# Changing a minibinder against ribonuclease P protein component

The target was the ribonuclease P protein component from the Parcubacteria group.

Target sequence: MLAKKYRLPVHKIFKIRGRTSGNNYFSVKITGNTLGFNRFGAVIGAKVSKKAVVRNKLRRLIFNTVRQNYKNMESPSGLDVLIIMKPAAVNLSEQEIKNLIIGALQRYVQ

Starting binder: HNLSISEIAAIIESMYAKARAQLRSIVKSGKIGEIDAAIDSADKELDELAKRTSDKEEFDDLADDFESGPEQAAIDLMLEAQ

Here is the predicted structure of the unmutated complex.
């Protein structure tokens, strides 16, 4: 699981403003921070699944994917990164979600 | 002294129910700045409980099976308030 230091506080998730990118399956919002390390948030709304346990498992999957694919979270130009899952993603396997997140990190987050 | 799986499950359920009630009150009152402190308090309780189990991986699996952990509950409550 991604360490708490590298997760966006929930109150920041709903205040984040910045460049929005993404695909049919999720949006990525990115803004700079002054912390010297990257932080990640993940939001799965009720339109993706009405079951809270499913939403929680998807959120944890996203965080585990980030942890496994980032060896060094420290960055002089730290980024706050919010991943918002879209309803179309509910039909994806766990591996497909992981692959799409990895691609987004490579494309939009250094 | 280590706890049984059934004891751990009951404690996690009670912790999560308490955290969800606190988070609902915070969101209803508009005190959004208090959300992360409430999540941190619940996470700290889970960390202390995890020290009382012999199998950290089994504990993590059990904690993940609950319908709504504190962080997910907070996100859901905030989305509903919008």
């Amino acid at each position: 699981m991604l360490a708490k230091k590298y997760r966006l506080p929930v109150h920041k998730i709903f205040k984040i403003r910045g460049r929005t990118s993404g695909n049919n399956y999720f949006s990525v919002k990115i803004t700079g921070n002054t912390l010297g390390f990257n932080r990640f948030g993940a939001v799965i709304g009720a339109k993706v699944s009405k079951k809270a346990v499913v939403r929680n498992k998807l959120r944890r999957l996203i965080f585990n994917t980030v942890r496994q694919n980032y060896k060094n979270m420290e960055s002089p130009s730290g980024l706050d990164v919010l991943i918002i899952m879209k309803p179309a993603a509910v039909n994806l396997s766990e591996q497909e979600i992981k692959n799409l997140i990895i691609g987004a990190l490579q494309r939009y987050v250094q | 002294h280590n706890l049984s799986i059934s004891e751990i499950a009951a404690i996690i359920e009670s912790m999560y129910a308490k955290a969800r009630a606190q988070l609902r009150s915070i969101v209803k009152s508009g005190k959004i700045g208090e959300i992360d402190a409430a999540i941190d308090s619940a996470d700290k309780e889970l960390d202390e409980l995890a020290k009382r189990t012999s199998d950290k991986e089994e504990f993590d699996d059990l904690a993940d099976d609950f319908e709504s952990g504190p962080e997910q509950a907070a996100i859901d409550l905030m989305l509903e308030a919008q």

Every structure and binding effect described here was predicted by computation, not measured.

## Trial 1: Asp64 to Asn, Gln72 to Arg, Gln82 to Ile

The starting binder was the first template, the design to be changed and compared against. Its Asp64 grazed target Val53, Asn56 and Arg60. Its Gln72 lay against target Arg55 and Asn56 and hydrogen-bonded to Arg59, while its terminal Gln82 touched target Phe14.

These changes were predicted to leave the binder holding far less tightly. No reliable complex emerged. Removing an acid and adding a base near target arginines may have been unfavorable.

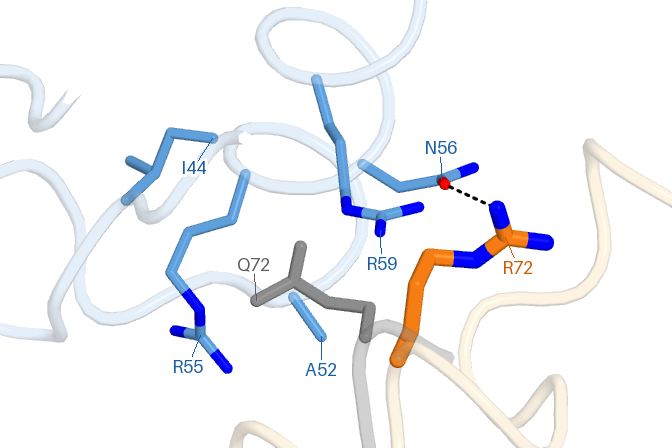
Gln72 to Arg near target Arg55, Asn56 and Arg59, with the old side chain gray, the new one orange and target residues blue. Dashes in these pictures mark polar contacts in a single prediction; the description keeps to bonds found in a majority of the models.

## Trial 2: Ser68 to Asn, Glu71 to Gln, Ala74 to Val

In the binder's third helix, Ser68 brushed target Ala52, Glu71 formed salt bridges with target Arg7 and Arg59, and Ala74 touched target Val10.

The computed verdict was strongly destabilizing for binding, and the binder's placement became uncertain. Glutamine resembles glutamate but lacks its charge, so losing the salt bridges was a plausible cause.

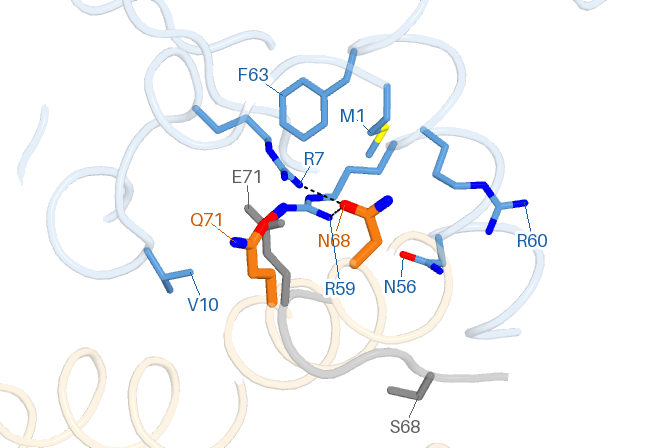
Glu71 to Gln and Ser68 to Asn near target Arg7, Asn56 and Arg59.

## Trial 3: Pro70 to Ile, Leu79 to Lys

Also in the third helix, Pro70 had no lasting target contact, and Leu79 rested against target Phe14 and Val43.

With these changes, the template was far outperformed in predicted binding, and the variant replaced it. Ile70 made no steady contact either, and Lys79 kept only Phe14. Elsewhere, binder Asp61 paired with target Arg60 and binder Asp64 hydrogen-bonded to the backbone of target Met1. Proline disrupts helices, so removing it may have reseated this one, though neither change was tested alone.

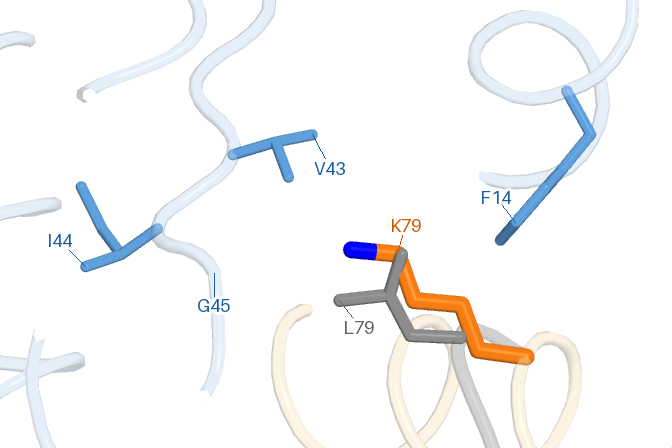
Leu79 to Lys near target Phe14 and Val43.

## Trial 4: Glu58 to Lys, Asp65 to Asn, Ile75 to Gln

Binder Glu58 had no steady partner. Asp65 hydrogen-bonded to target Asn56 and paired with Arg60, and Ile75 lay against target Val10, Ile13 and Phe14.

This set improved modelled binding and became the template. Lys58 stayed out of contact, and Asn65 kept the Asn56 bonds without the salt bridge. Gln75 touched Ile13 and hydrogen-bonded to the backbone of target Ala42. Satisfying that strand's backbone may have helped, but the gain belonged to the set.

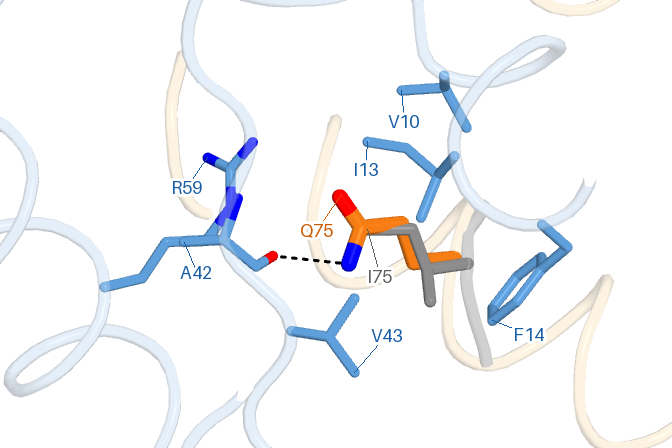
Ile75 to Gln near target Val10, Ile13, Phe14 and Ala42.

## Trial 5: Ile35 to Lys, Glu67 to Arg

Ile35, in the binder's second helix, touched target His11, and binder Glu67 formed a salt bridge with target Arg7.

The pair probably left binding far weaker, as the prediction found no dependable arrangement. Both changes added positive charge against a basic surface, and Arg67 would likely have repelled Arg7.

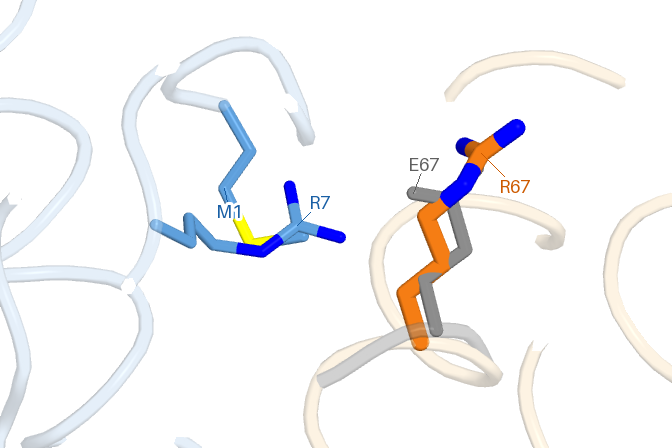
Glu67 to Arg, laid onto the template's pose, near target Met1 and Arg7.

## Trial 6: Asp64 to Gly, Ser68 to Gly

Binder Asp64 held target Met1. Ser68 now sat between target Met1 and Arg60 and hydrogen-bonded to Asn56 and Arg59.

The predicted effect was severely destabilizing for binding. Gly64 only grazed Arg60, Gly68 kept just its backbone bond to Arg59, and binder Asn65 lost Asn56. Glycine offers no side chain and loosens helices, and either effect could have mattered.

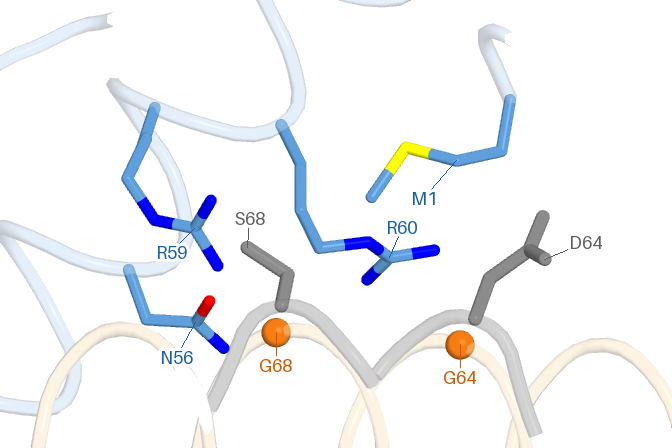
Ser68 to Gly and Asp64 to Gly near target Met1, Asn56, Arg59 and Arg60.

## Trial 7: Ile32 to Val, Asp43 to Ala, Met78 to Thr

In the binder's second helix, Ile32 brushed target His11 and Asp43 paired with target Lys4. In the third, Met78 covered target Val10 and Phe14.

The template remained much the better predicted binder. Val32 and Ala43 made no steady contact, and Thr78 reached only Phe14. The shorter side chains gave up a salt bridge and nonpolar contact, which likely explained the drop.

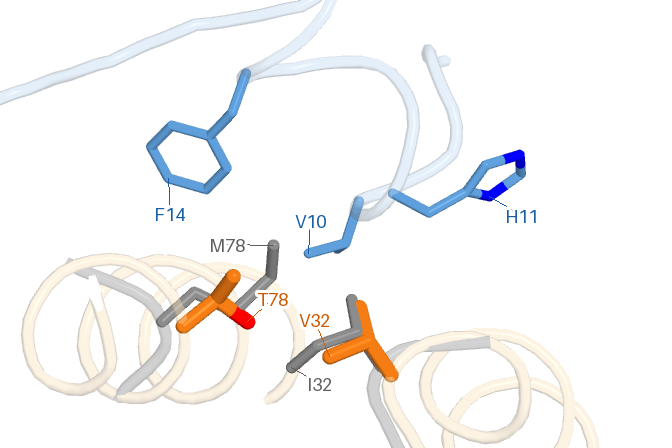
Met78 to Thr and Ile32 to Val near target Val10, His11 and Phe14.

## Trial 8: Asp40 to Gly, Glu67 to Tyr, Glu71 to Asp

All of these binder acids formed salt bridges: Asp40 with target Lys4, Glu67 with target Arg7, and Glu71 with target Arg7 and Arg59.

The combination badly impaired computed binding and gave no trustworthy complex. Removing or shortening the acids presumably undermined the charge pairing.

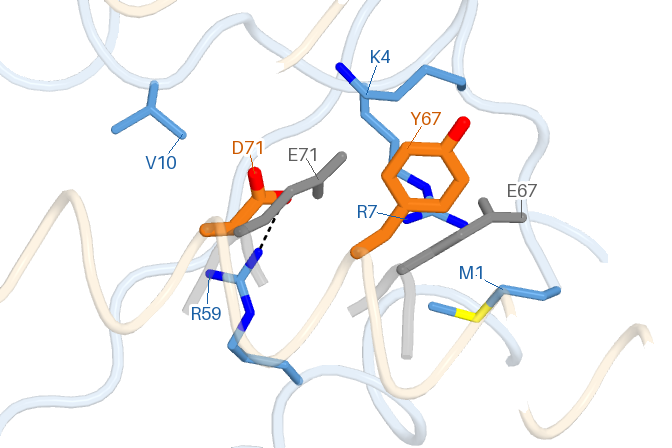
Glu71 to Asp and Glu67 to Tyr near target Met1, Arg7 and Arg59.

## Trial 9: Gln72 to Lys, Gln75 to Ala

Binder Gln72 lightly touched target Ile44, Arg55, Asn56 and Arg59. Gln75 met target Ile13 and the Ala42 backbone.

The binder was expected to hold far less tightly afterward, and its position could not be settled. Lysine would have brought positive charge near the arginines, while alanine was probably too short to fill the site.

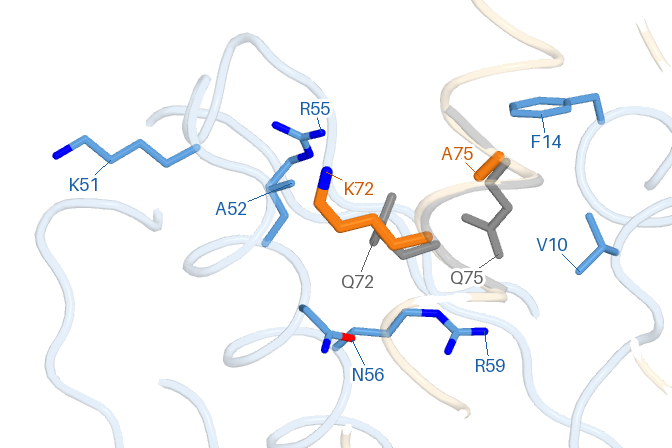
Gln75 to Ala and Gln72 to Lys, laid onto the template's pose, near target Val10, Arg55 and Arg59.

## Trial 10: Asn65 to Asp, Glu71 to Asp, Gln75 to Met

Binder Asn65 bonded to target Asn56, Glu71 bridged target Arg7 and Arg59, and Gln75 bonded to target Ala42.

The modelled verdict was a large loss of binding. Asp65 regained the Arg60 salt bridge, and Met75 traded the Ala42 bond for contact with target Val10, Phe14 and Arg59. Asp71, shorter than glutamate, lost Arg7. The added contacts apparently could not offset the losses.

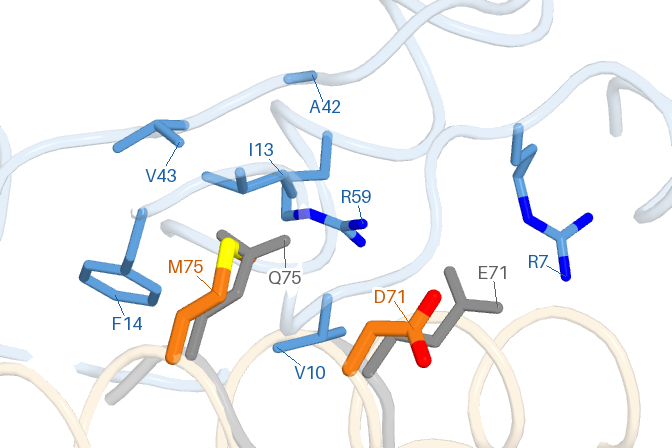
Gln75 to Met and Glu71 to Asp near target Arg7, Phe14, Ala42 and Arg59.

## Trial 11: Asn65 to Val, Gln82 to Met

Binder Asn65 bonded to target Asn56 through both side chain and backbone, and Gln82 only skimmed target Phe14.

This variant outperformed the template in predicted binding and took its place. Val65 kept the backbone bond and leaned on target Arg60, although binder Asp61 lost its salt bridge there. Met82 settled against Phe14. An arginine's carbon stem and an aromatic ring both suit nonpolar partners, so either change may have contributed.

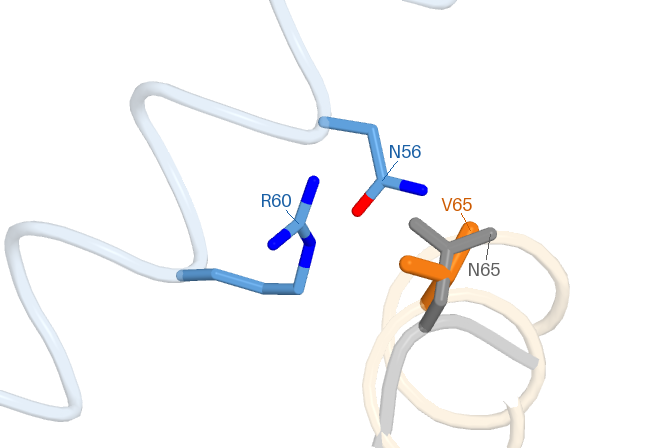
Asn65 to Val near target Asn56 and Arg60.

## Trial 12: Asp36 to Asn, Val65 to Ile, Glu71 to Asp

Asp36, in the binder's second helix, lay against target Pro9, Val10 and His11, bonding to the backbone of the latter two and to the His11 side chain. Val65 touched target Asn56 and Arg60, and Glu71 met target Arg7, Val10 and Arg59.

These changes greatly weakened computed binding. Asn36 kept only a bond to His11, Ile65 behaved like valine, and Asp71 retained its salt bridges but lost Val10. Asp36 seemed the likeliest loss, since a carboxylate accepts backbone hydrogen bonds better than an amide does.

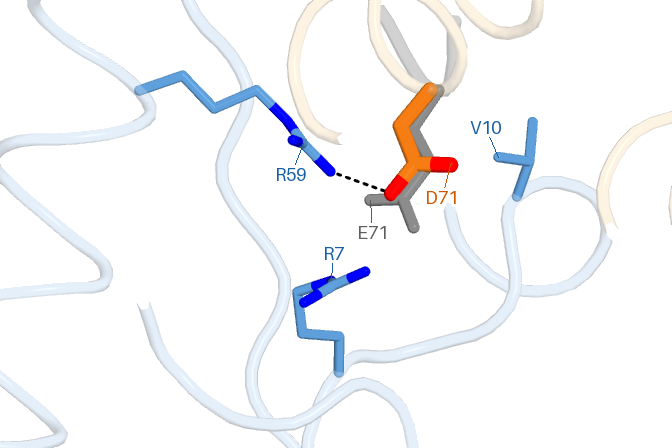
Glu71 to Asp near target Arg7, Val10 and Arg59.

## Trial 13: Gln72 to Leu, Ala74 to Ile, Lys79 to Met

Binder Gln72 now bonded to the backbone of target Ala52 and Asn56. Ala74 touched target Val10, and Lys79 touched target Phe14.

Binding probably became far looser, according to the prediction. Leu72 lay against target Arg55, Asn56 and Arg59 without hydrogen bonds, while Ile74 and Met79 kept the old partners. Binder Asp36 lost Pro9 and Val10, perhaps because the bulkier Ile74 displaced that part of the target.

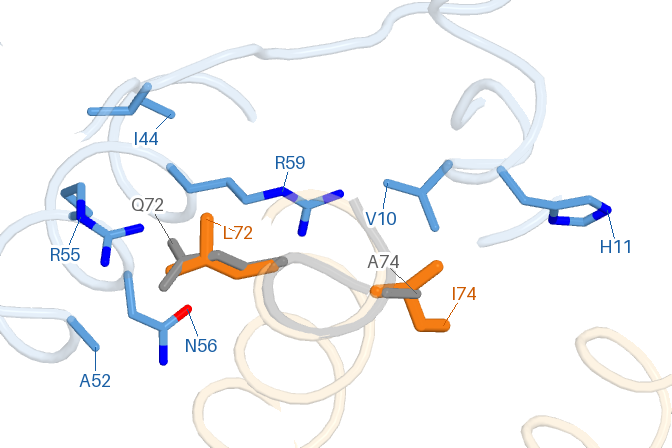
Gln72 to Leu and Ala74 to Ile near target Val10, Ala52 and Asn56.

## Trial 14: Glu67 to Val, Gln72 to Ala

Binder Glu67 paired with target Arg7, and Gln72 bonded to target Ala52 and Asn56.

The pair was computed to be strongly destabilizing for binding. Val67 touched target Met1 instead, and Ala72 scarcely reached target Arg59. Slight nonpolar contact seemed a poor substitute for the polar bonds.

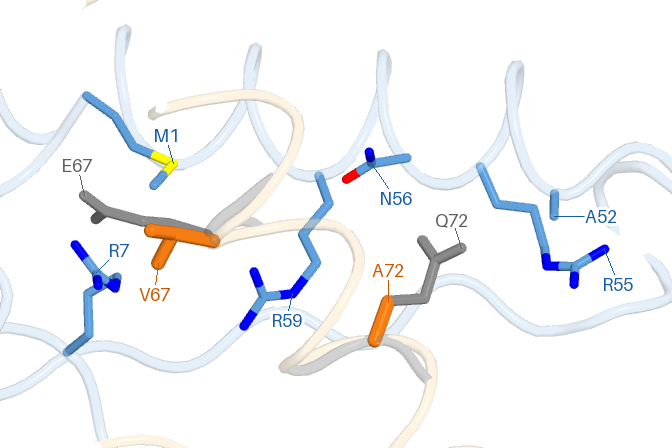
Gln72 to Ala and Glu67 to Val near target Met1, Arg7, Ala52 and Asn56.

## Trial 15: Ser68 to Asn, Gln75 to Arg

Binder Ser68 bonded to target Asn56 and Arg59, while Gln75 touched target Val10, Ile13 and Ala42.

The template stayed far ahead as a predicted binder, and the variant found no credible placement. Asparagine may have crowded serine's site, and arginine would have put a charge into a largely nonpolar patch.

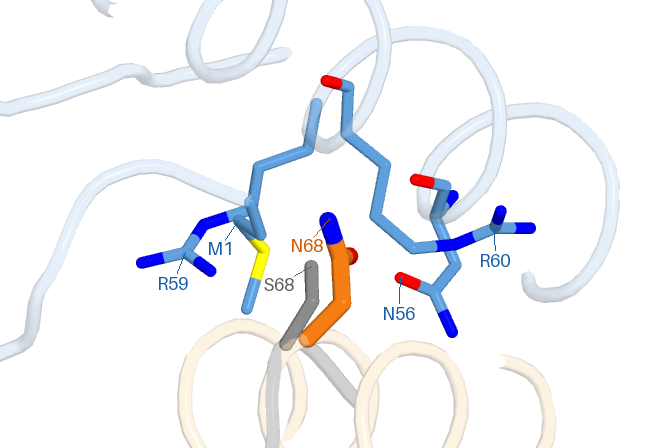
Ser68 to Asn, laid onto the template's pose, near target Met1, Asn56, Arg59 and Arg60.

## Trial 16: Glu67 to Asp, Ser68 to Asn

Binder Glu67 reached target Arg7, and its neighbor Ser68 nestled among target Met1, Asn56, Arg59 and Arg60.

These conservative substitutions sharply impaired modelled binding. Asp67 had no steady partner, Asn68 touched only Arg60, and binder Val65 lost its backbone bond to Asn56. Side-chain length appeared to matter even when charge and polarity were preserved.

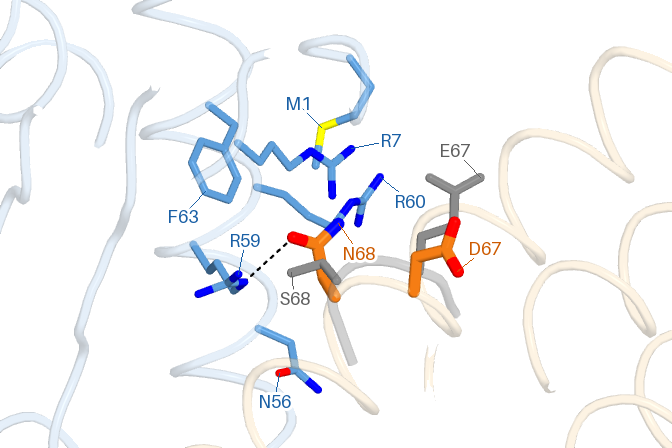
Ser68 to Asn and Glu67 to Asp near target Arg7, Asn56, Arg59 and Arg60.

## Trial 17: Ile39 to Leu, Glu71 to Arg, Gln75 to Leu

All of these binder residues touched target Val10. Glu71 also bridged target Arg7 and Arg59, and Gln75 bonded to target Ala42.

The changes were expected to leave the binder holding far more weakly. Leu39 kept Val10, and Leu75 exchanged the Ala42 bond for target Phe14. Arg71 lost the salt bridges and sat near target Lys4 and Arg7, making repulsion the likeliest explanation.

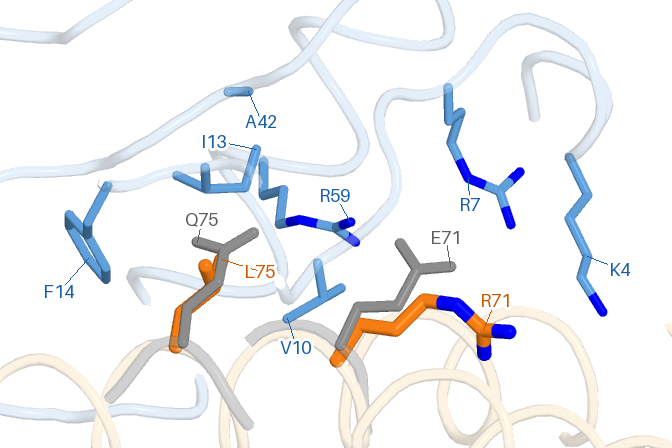
Gln75 to Leu and Glu71 to Arg near target Lys4, Arg7, Phe14 and Arg59.

## Trial 18: Asp36 to Arg, Glu71 to Val, Ala74 to Asp

Binder Asp36 gripped target Pro9, Val10 and His11, Glu71 paired with target Arg7 and Arg59, and Ala74 rested on target Val10.

The prediction was a steep fall in binding, with no reliable complex. Well-connected acids were removed and a charge was placed beside nonpolar Val10, and any of these could have been costly.

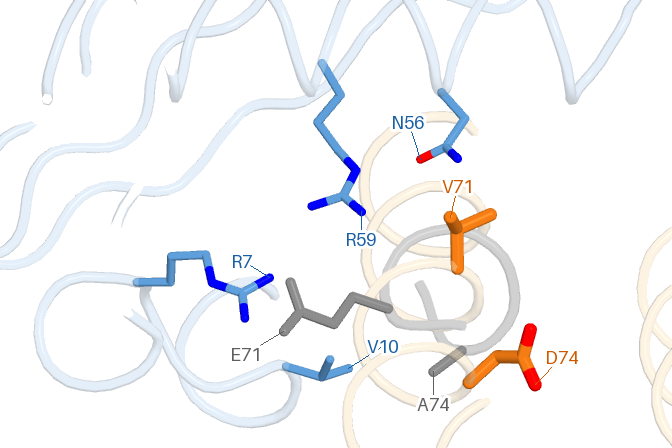
Glu71 to Val and Ala74 to Asp near target Arg7, Val10 and Arg59.

## Trial 19: Val65 to Ile, Gln75 to Val

Binder Val65 met target Asn56 and Arg60. Gln75 touched target Val10 and Ile13 and bonded to the Ala42 backbone.

The variant roughly matched the template in predicted binding and was not adopted. Ile65 kept the same contacts, while Val75 touched Val10 and Phe14 without the hydrogen bond. That bond therefore seemed dispensable, perhaps because nonpolar contact could stand in for it.

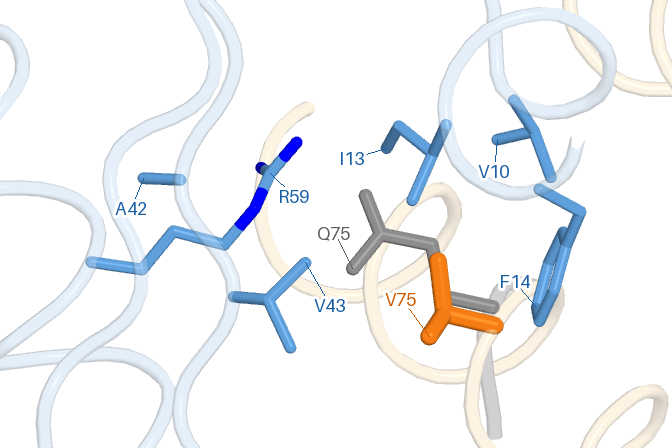
Gln75 to Val near target Val10, Ile13, Phe14 and Ala42.

## The final design

The best design came from trial 11, with a confidently modelled interface and far better predicted binding than the start. It carried Glu58 to Lys, Asp65 to Val (by way of Asn), Pro70 to Ile, Ile75 to Gln, Leu79 to Lys and Gln82 to Met.

Final binder: HNLSISEIAAIIESMYAKARAQLRSIVKSGKIGEIDAAIDSADKELDELAKRTSDKEKFDDLADVFESGIEQAAQDLMKEAM

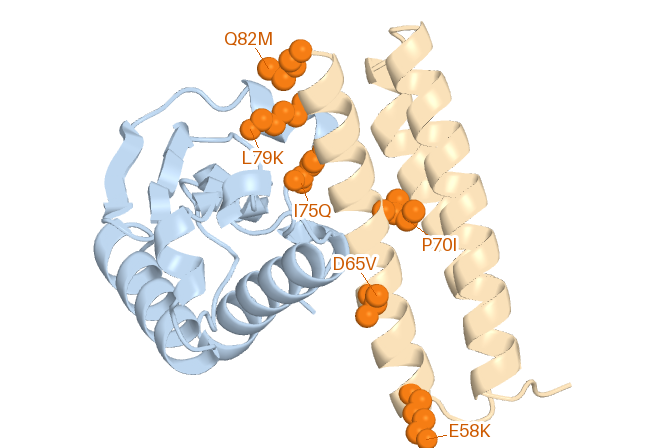
The final complex, with the target pale blue, the binder pale orange and side chains that differ from the start as orange spheres.

## What this target wants from a binder

Because changes always came in groups, these preferences were inferences. The predictions favored binder acids facing the target's bases: Asp40 and Asp43 at Lys4, Glu67 at Arg7, Glu71 at Arg7 and Arg59, and the untested Asp76 at Arg55. They also favored binder Asp36 against the backbone of target Val10 and His11, Asp64 at target Met1, a small hydroxyl at Ser68 for target Asn56 and Arg59, and the amide of Gln72 for target Ala52 and Asn56.

Target Val10 and Phe14 suited nonpolar contact, supplied by binder Ile39, Ala74, Met78, Met82 and probably the stem of Lys79. Binder position 65 accepted valine or isoleucine, and position 75 glutamine or valine.

The predictions disfavored variants with positive charge at binder positions 36, 67, 71, 72 or 75, shortened glutamates at 67 or 71, larger residues at 68 or 74, or glycine in the contacting helices.